A surface that mixes exposed aromatic and aliphatic side chains with charged ones poses a double problem: a binder has to cover the greasy parts without burying a charge that has no partner. The site on this EthD domain-containing protein from Nocardiaceae was such a surface, spread over helices, a strand and loops, and the binder was an antibody Fv. All structures and outcomes here were computed predictions, and none was tested in the laboratory.

Target: MEQGILYVTSRPSSREREAEYNEWYGLHLREVCAIPGFTGARRFAPVQDDGPYVAVYDIEAEDITEALAGLYAATAKEGQMQLSDSMQMDPPPTIRLLRLCGTHAVNR

Starting Fv: VH: EVKLEESGGGLVQPGGSMKLSCVASGFFSYFASINWVRQSPEKGLEWVAEISHRVRKLVTYYAESVKGRFTISSDKSKRSVYLQMNNLRAEDTGIYFCSLTILFFTYWGQGTLVTVSS VL: QAVVTQESALTTSPGETVTLTCRSSTGAIDEDNQLNWVQEKPDHLFTGLIGGVNIRNPGVPARFSGSLIGDKAALTITGAQTDDEAIYFCALYTDSQWVFGGGTKLTVL

A model of the two together, with the target as the first chain:
Amino acid sequence: MEQGILYVTSRPSSREREAEYNEWYGLHLREVCAIPGFTGARRFAPVQDDGPYVAVYDIEAEDITEALAGLYAATAKEGQMQLSDSMQMDPPPTIRLLRLCGTHAVNR
Amino acid sequence: EVKLEESGGGLVQPGGSMKLSCVASGFFSYFASINWVRQSPEKGLEWVAEISHRVRKLVTYYAESVKGRFTISSDKSKRSVYLQMNNLRAEDTGIYFCSLTILFFTYWGQGTLVTVSS
Amino acid sequence: QAVVTQESALTTSPGETVTLTCRSSTGAIDEDNQLNWVQEKPDHLFTGLIGGVNIRNPGVPARFSGSLIGDKAALTITGAQTDDEAIYFCALYTDSQWVFGGGTKLTVL
């Protein structure tokens, strides 16, 4: 079993649509986590007003690239995933697939 | 499953016109783009034009060498992308490929040969 | 205009690890760039291998990997096979256009 994350940065299409974007993203997290291999998600808001939002999806699979292939299949089928024009697409979101390479836990 | 099929190539005289077609299942999803790329012995692989899906609109880009002569378009009912090529020149000769990108996954068709010669 | 430069040819042997590189004239290639690796086999058979610098297309064997080495993008074949003999292109998206390298002919002997 491999462990990794899908690291996604994105922005609302405008300040006026930021609330809509964040509400939509709650649905989007659930849709991605329904795909085999995705085990959870966290979203992070920028500390500064002009930074991107970050979504981090946890992945556990024998091959983490197959989980990403599942995401591709879901986005390629019309109607399978809800997309929103409240997310900026020019430029598009950035996506990175990362493999777990180290851990540390604080014992308190 | 992604399927790409180019057609419409052939022999044409300089100054002539030709329209290439690409049947592209999957382009009409939200994170999709189609690029026309041509290959010639002289120049290798050369990008020609892009059409990209931005949720509620399409954006297009062209290589400088083809601006004003080539137009990329799409027809959702036929699941097709087109490249209209006008005022063709000998240097436009090559094998033209339709390449589909969804997210980061890129797929290529078999190519269609365009020969511009007297 | 950006120029993308690749080795013109490399030779390797079955079972060896070989690394192909891709450099941009406009600066260092980083993990936020859109950079693709594409394989060409005889009769113009193009297969997408890697997108987004390091994301393998579905069905591409795990021996192919994408990475960054210094200011270049790299395609590494770990345990090369005789049918990996092909021409490999990198393509960089910059300024709303794709720029292709000249291709690297990989020979596996």

Binder residues carry the prefix VH or VL and are numbered sequentially along each chain; unprefixed residues belong to the target. Each trial was built on and compared with the reference, the best design up to that point.

Trial 1 combined VH Y30->W and VH F31->R in CDR-H1 with VH F105->M in CDR-H3. The starting Fv could not be placed reliably on the target, so the old contacts were unknown. Here the substitutions lowered predicted binding. The variant's placement was also uncertain, leaving no structural explanation.

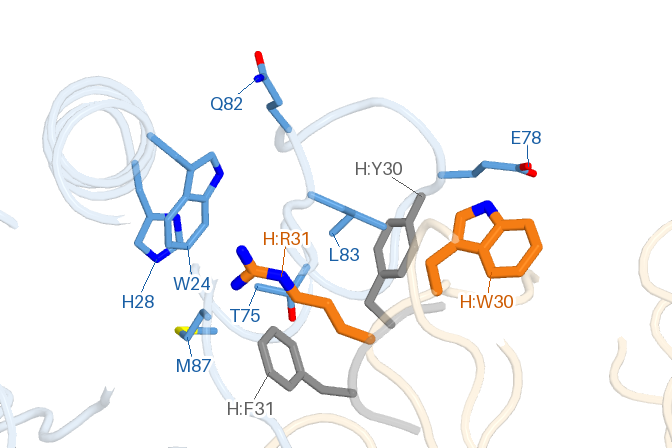
VH Y30->W and VH F31->R near target W24, H28 and L83, with old side chains gray, new ones orange and target residues blue. Dashes in these pictures mark polar contacts in a single prediction; the text counts only contacts that most of the models share.

Trial 2 made VH S29->R, VH V55->I and VH F104->Y, one in each VH CDR, again with no dependable contacts to start from. This binder was expected to bind less avidly than the reference. It too lacked a trustworthy pose, so the cause remained unclear.

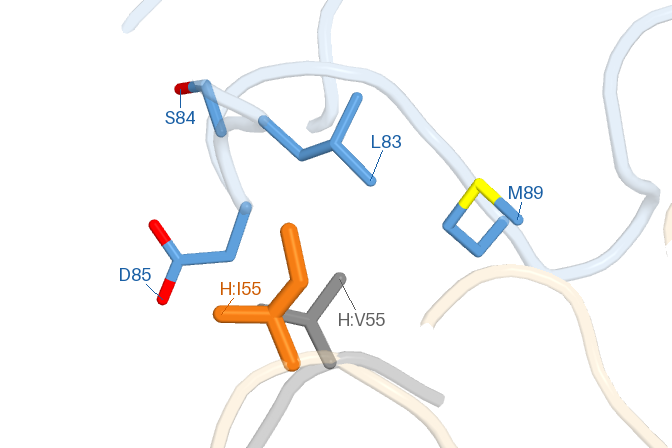
VH V55->I near target L83, S84, D85 and M89.

Trial 3 replaced neighbouring CDR-H3 phenylalanines, whose partners were likewise unknown, through VH F104->H and VH F105->I. Per the model, the pair probably boosted affinity greatly, and it became the reference. A defined complex emerged: VH H104 rested against P92 and hydrogen-bonded to the P93 backbone, while VH I105 lay against Y72. A compact hydrogen-bond donor beside an aliphatic residue plausibly fitted better than two phenyl rings, although neither substitution was tested alone.

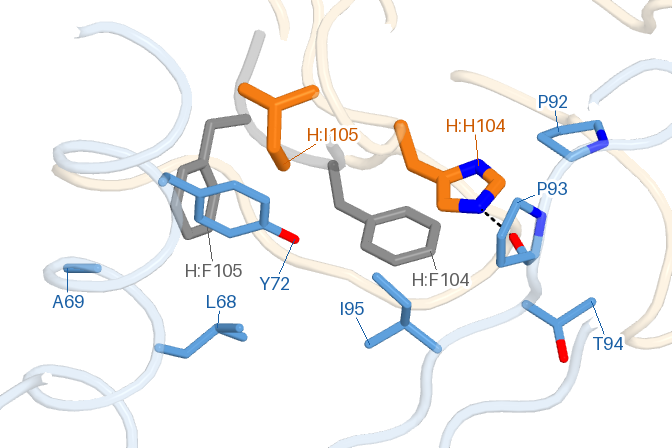
VH F104->H and VH F105->I with target Y72, P92, P93 and I95.

Trial 4 made VL N54->D in CDR-L2, where the asparagine had only grazed I95. The computed call was better, and the aspartate was carried forward. It formed a salt bridge with R96. Elsewhere, VH I102 reached T75 and the VH L103 backbone hydrogen-bonded to Y72, while VH H104 left P92. Since aspartate and asparagine are nearly the same size, charge pairing was the likely source of the gain.

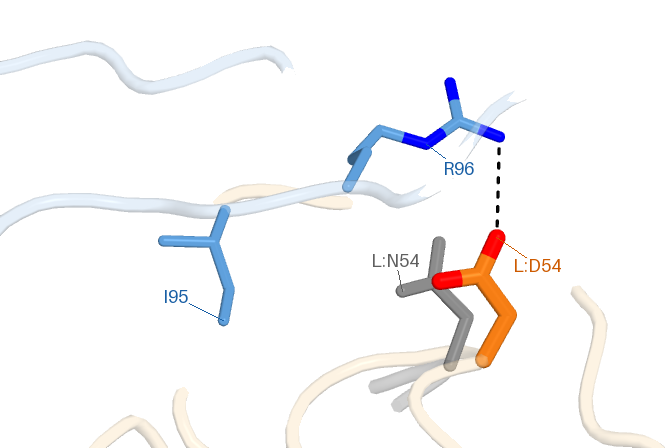
VL N54->D with target I95 and R96.

Trial 5 paired VH Y30->S with VL E31->I. The tyrosine had hydrogen-bonded to H28 and nestled among H28, T75, M81 and L83; the CDR-L1 glutamate had no consistent partner. Owing to these substitutions, the modelled complex weakened sharply. The serine retained only T75, and VH F31 lost W24. VL I31 leaned on R96, but the salt bridge from VL D54 disappeared. Both removing the ring and trading an acid for a hydrocarbon beside R96 could have been costly.

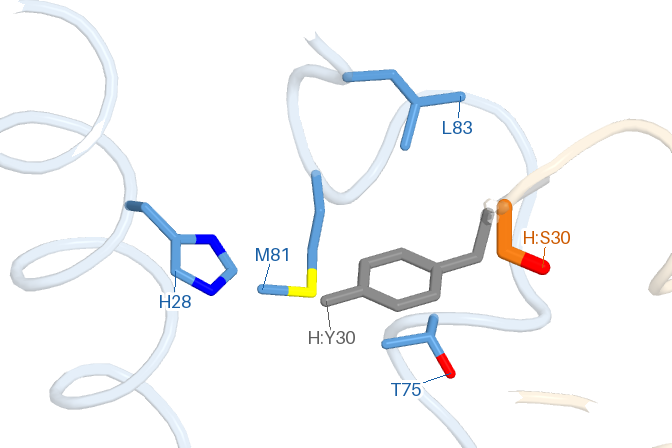
VH Y30->S with target H28, T75, M81 and L83.

Trial 6 tested VH S29->D, VH H104->W and VH I105->L. The serine had hydrogen-bonded to the T75 backbone and lain along A76, K77 and E78; the histidine had bonded to the P93 backbone, and the isoleucine had touched Y72. Here predicted binding fell steeply. VH W104 kept the P93 bond and spread onto T94 and I95, and VH L105 still met Y72. VH D29, however, touched only T75 and A76, with no hydrogen bond. A carboxylate cannot donate to a backbone carbonyl and may have been repelled by E78, though the bulky tryptophan could also have contributed.

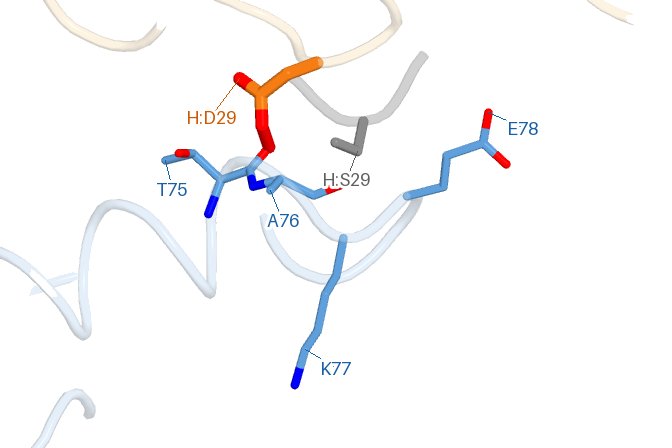
VH S29->D with target T75, A76, K77 and E78.

Trial 7 introduced VH F31->M and VH R54->K. The phenylalanine had sat among W24, L83, M87 and M89, and the CDR-H2 arginine against M89. This binder was predicted to bind far less avidly than the reference. The methionine kept M87 and M89 but missed W24 and L83, and the lysine only brushed M89. A flexible chain probably filled this hydrophobic hollow less well than a broad ring, but the lysine's share could not be separated.

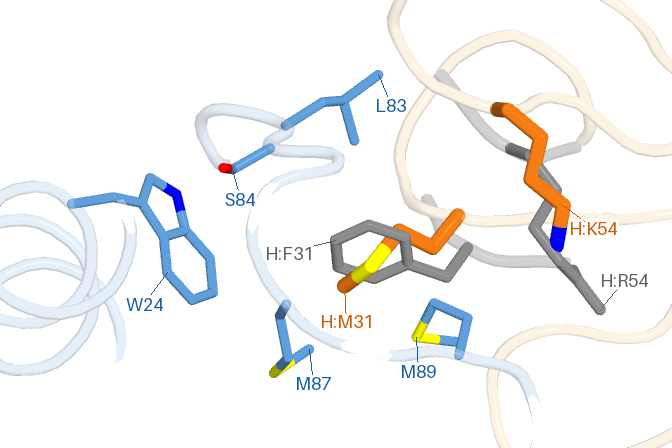
VH F31->M and VH R54->K with target W24, L83, M87 and M89.

Trial 8 combined VH F31->V, VL E31->W and VL I55->W. The phenylalanine had occupied that same hollow, the glutamate had no lasting contact, and the isoleucine had bridged Y72 and I95. Per the model, affinity probably dropped a long way. The Fv could no longer be positioned with confidence, so any reason was conjecture: valine may have underfilled the hollow while the tryptophans crowded the VL side.

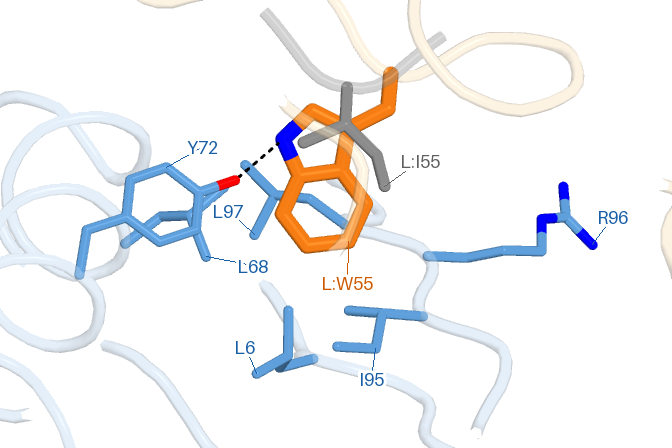
VL I55->W near target L68, Y72, I95 and R96.

Trial 9 made VH Y30->L, VH R54->Q and VH Y107->N. Previously VH Y30 had engaged H28, T75, M81 and L83, VH R54 had touched M89, and VH Y107 had skimmed Y72. The predicted call was much worse. The glutamine kept M89 and the asparagine hydrogen-bonded to Y72, but the leucine held only L83, and both its CDR-H1 neighbours lost contacts. As with serine, losing tyrosine's reach and its bond to H28 was a plausible cause.

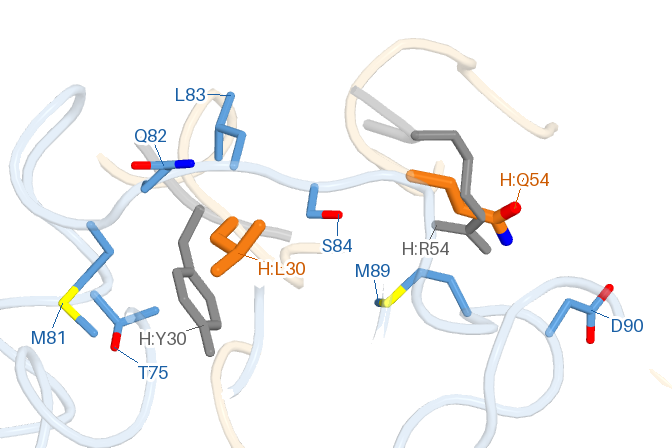
VH Y30->L and VH R54->Q with target T75, M81, L83 and M89.

Trial 10 tested VH F28->W, VH L103->I and VL R56->F. The phenylalanine and arginine had been marginal, near E78 and T65 respectively, whereas the leucine had pressed against L71 and Y72, with a backbone hydrogen bond to the latter. With these changes, the computed complex weakened greatly. Neither new ring found a firm partner, and VH I103 shifted to I95, giving up L71 and Y72. Branching closer to the backbone may have kept it from reaching the helix, although it was not tested alone.

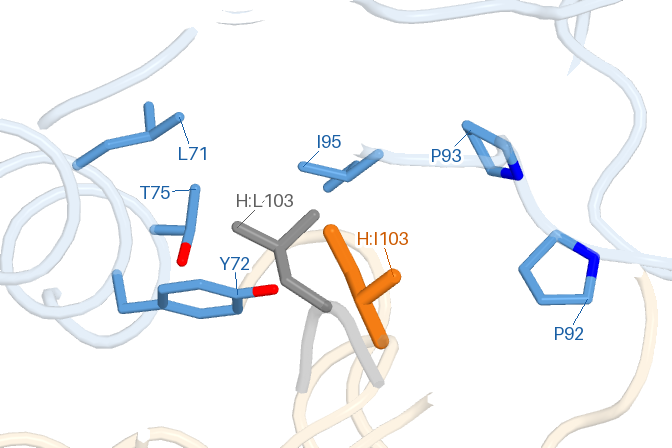
VH L103->I with target L71, Y72 and I95.

Trial 11 brought together VH Y107->M, VL I55->L and VL R56->Q. The isoleucine had contacted Y72 and I95, while the tyrosine and arginine had only glanced off Y72 and T65 respectively. Here the substitutions raised predicted binding, and all were kept in the new reference. VH M107 settled on Y72, VL L55 spanned L68, I95 and R96, and VL Q56 stayed peripheral. VH V2 and VH I102 also closed around Y72, and VH S29 gained a hydrogen bond to the A76 backbone, though VH L103 lost its bond to Y72. Fuller enclosure of Y72 and L68 may have explained the gain, which belonged to the set as a whole.

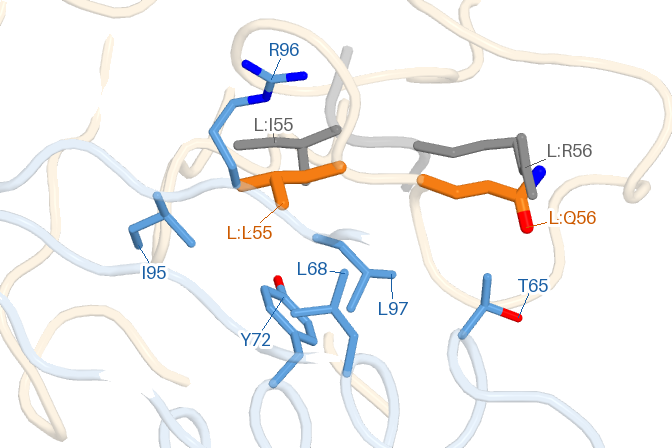
VL I55->L and VL R56->Q with target T65, L68, Y72, I95 and R96.

Trial 12 made VH M107->L, VL D32->L and VL L55->W. The methionine had lain on Y72, the aspartate had lightly touched T94, and the leucine had met L68, I95 and R96. The resulting binder was expected to bind much less avidly than the reference. Both new leucines preserved the old contacts, but VL W55 and VL V53 each lost R96, and VH I105 lost L68. The indole may have been too large for this spot; removing an acid from the VL face could also have mattered.

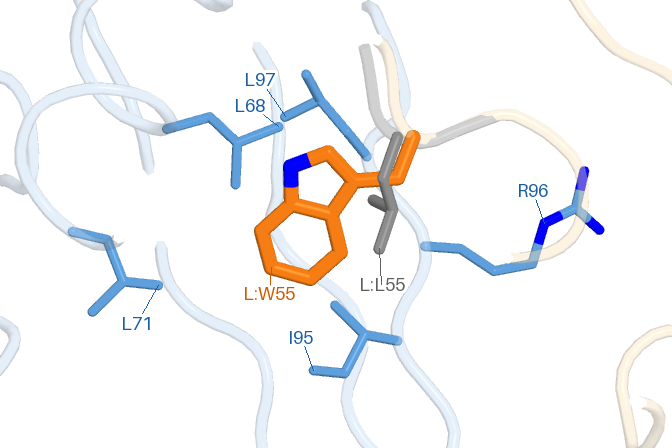
VL L55->W with target L68, I95 and R96.

Trial 13 made only VH G26->R, at a CDR-H1 glycine in faint contact with A76. Per the model, it probably lowered affinity substantially. The arginine gained no real contact, and the surroundings shifted: VH F27 met A76 and E78, VH S29 lost K77 and its bond to A76, and VH V2 left Y72. Glycine permits backbone shapes that other residues resist, and the loop may have depended on one.

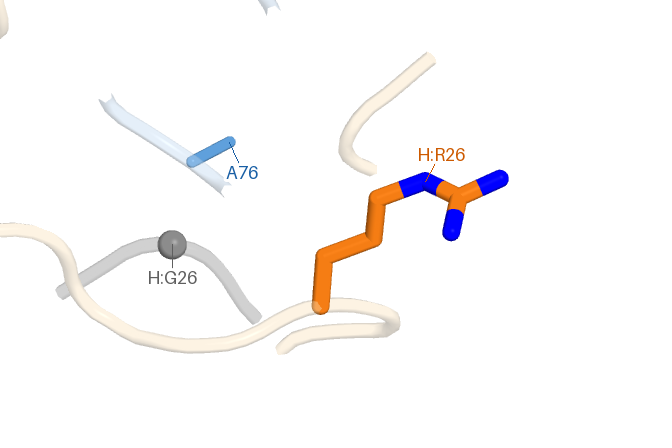
VH G26->R beside target A76, with the old binder laid onto the new pose.

Trial 14 combined VH G26->T, VH R54->P and VL D54->N. The glycine had been just within reach of A76, the arginine had rested on M89, and the aspartate had paired with R96. The modelled call was worse. The threonine contacted A76, but VH S29 and VH V2 suffered the same losses as with VH R26. The proline had no stable partner, and the asparagine exchanged the salt bridge for a hydrogen bond to the L97 backbone. That agreed with trial 4, though any of these changes might have hurt.

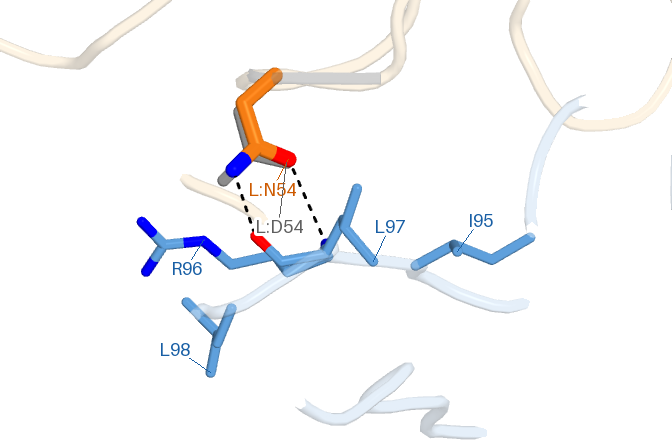
VL D54->N with target I95, R96 and L97.

Trial 15 tested VH F31->M, VH I102->Y and VL L55->V. The phenylalanine had touched W24, L83, M87 and M89, the isoleucine Y72 and A76, and the leucine L68, I95 and R96. Owing to this combination, the predicted complex weakened markedly. VH Y102 merely matched the old contacts, VH M31 held only M89, and VL V55 met Y72 and I95 but missed L68 and R96. Underfilling at both VH 31 and VL 55 was a likely reason.

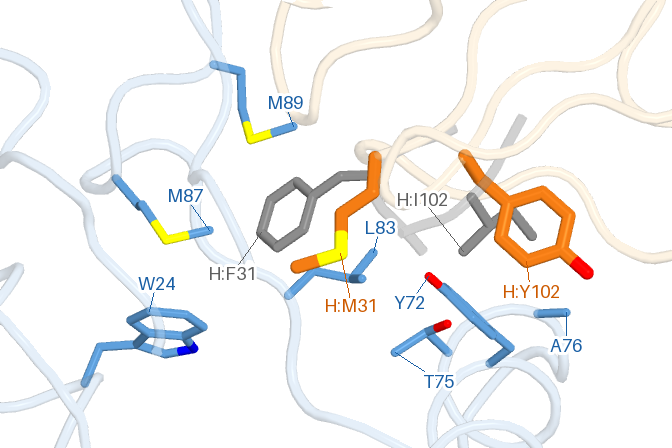
VH F31->M and VH I102->Y with target W24, Y72, A76, L83, M87 and M89.

Trial 16 made VH R54->L alone, replacing the arginine that lay against M89. Here the substitution lowered predicted binding. The leucine still touched M89, while VH R56 gained D85 and VH I102 gained T75, so the contacts did not explain the decline.

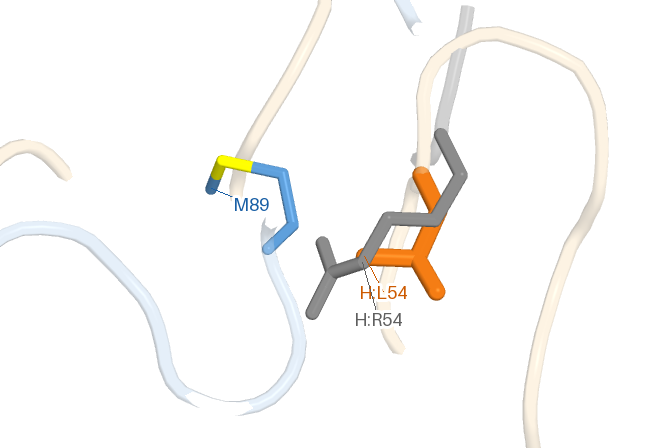
VH R54->L with target M89.

The best design overall came from trial 11 and carried VH F104->H, VH F105->I, VH Y107->M, VL N54->D, VL I55->L and VL R56->Q. It was predicted to bind far better than the start, through a confidently modelled interface.

Final Fv: VH: EVKLEESGGGLVQPGGSMKLSCVASGFFSYFASINWVRQSPEKGLEWVAEISHRVRKLVTYYAESVKGRFTISSDKSKRSVYLQMNNLRAEDTGIYFCSLTILHITMWGQGTLVTVSS VL: QAVVTQESALTTSPGETVTLTCRSSTGAIDEDNQLNWVQEKPDHLFTGLIGGVDLQNPGVPARFSGSLIGDKAALTITGAQTDDEAIYFCALYTDSQWVFGGGTKLTVL

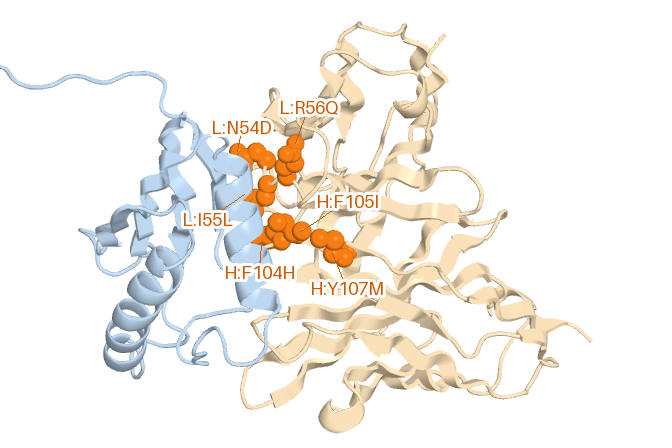
The whole final complex, with the target pale blue, the binder pale orange and side chains differing from the start as orange spheres.

The predictions favored aromatic residues in CDR-H1: VH Y30 to bond with H28 and cover M81 and L83, and VH F31 to fill the hollow of W24, L83, M87 and M89. Beside them, the small donor VH S29 suited the backbone of T75 and A76. The helix bearing L68, L71 and Y72 was best served by medium-sized, nonaromatic hydrophobic side chains, namely VH I102, VH L103, VH I105, VH M107 and VL L55, with VH H104 supplying a hydrogen bond to the P93 backbone. R96 favored acidic partners: VL D54, joined in the final model by VL E31.

Substitutions tested alone gave the clearest predicted preferences: aspartate over asparagine at VL 54, glycine over arginine at VH 26, and arginine over leucine at VH 54. Evidence from combined substitutions was less certain, but argued against replacing the rings at VH 30 and VH 31, placing an acid at VH 29, introducing tryptophan at VH 104 or VL 55, or removing the acids near R96.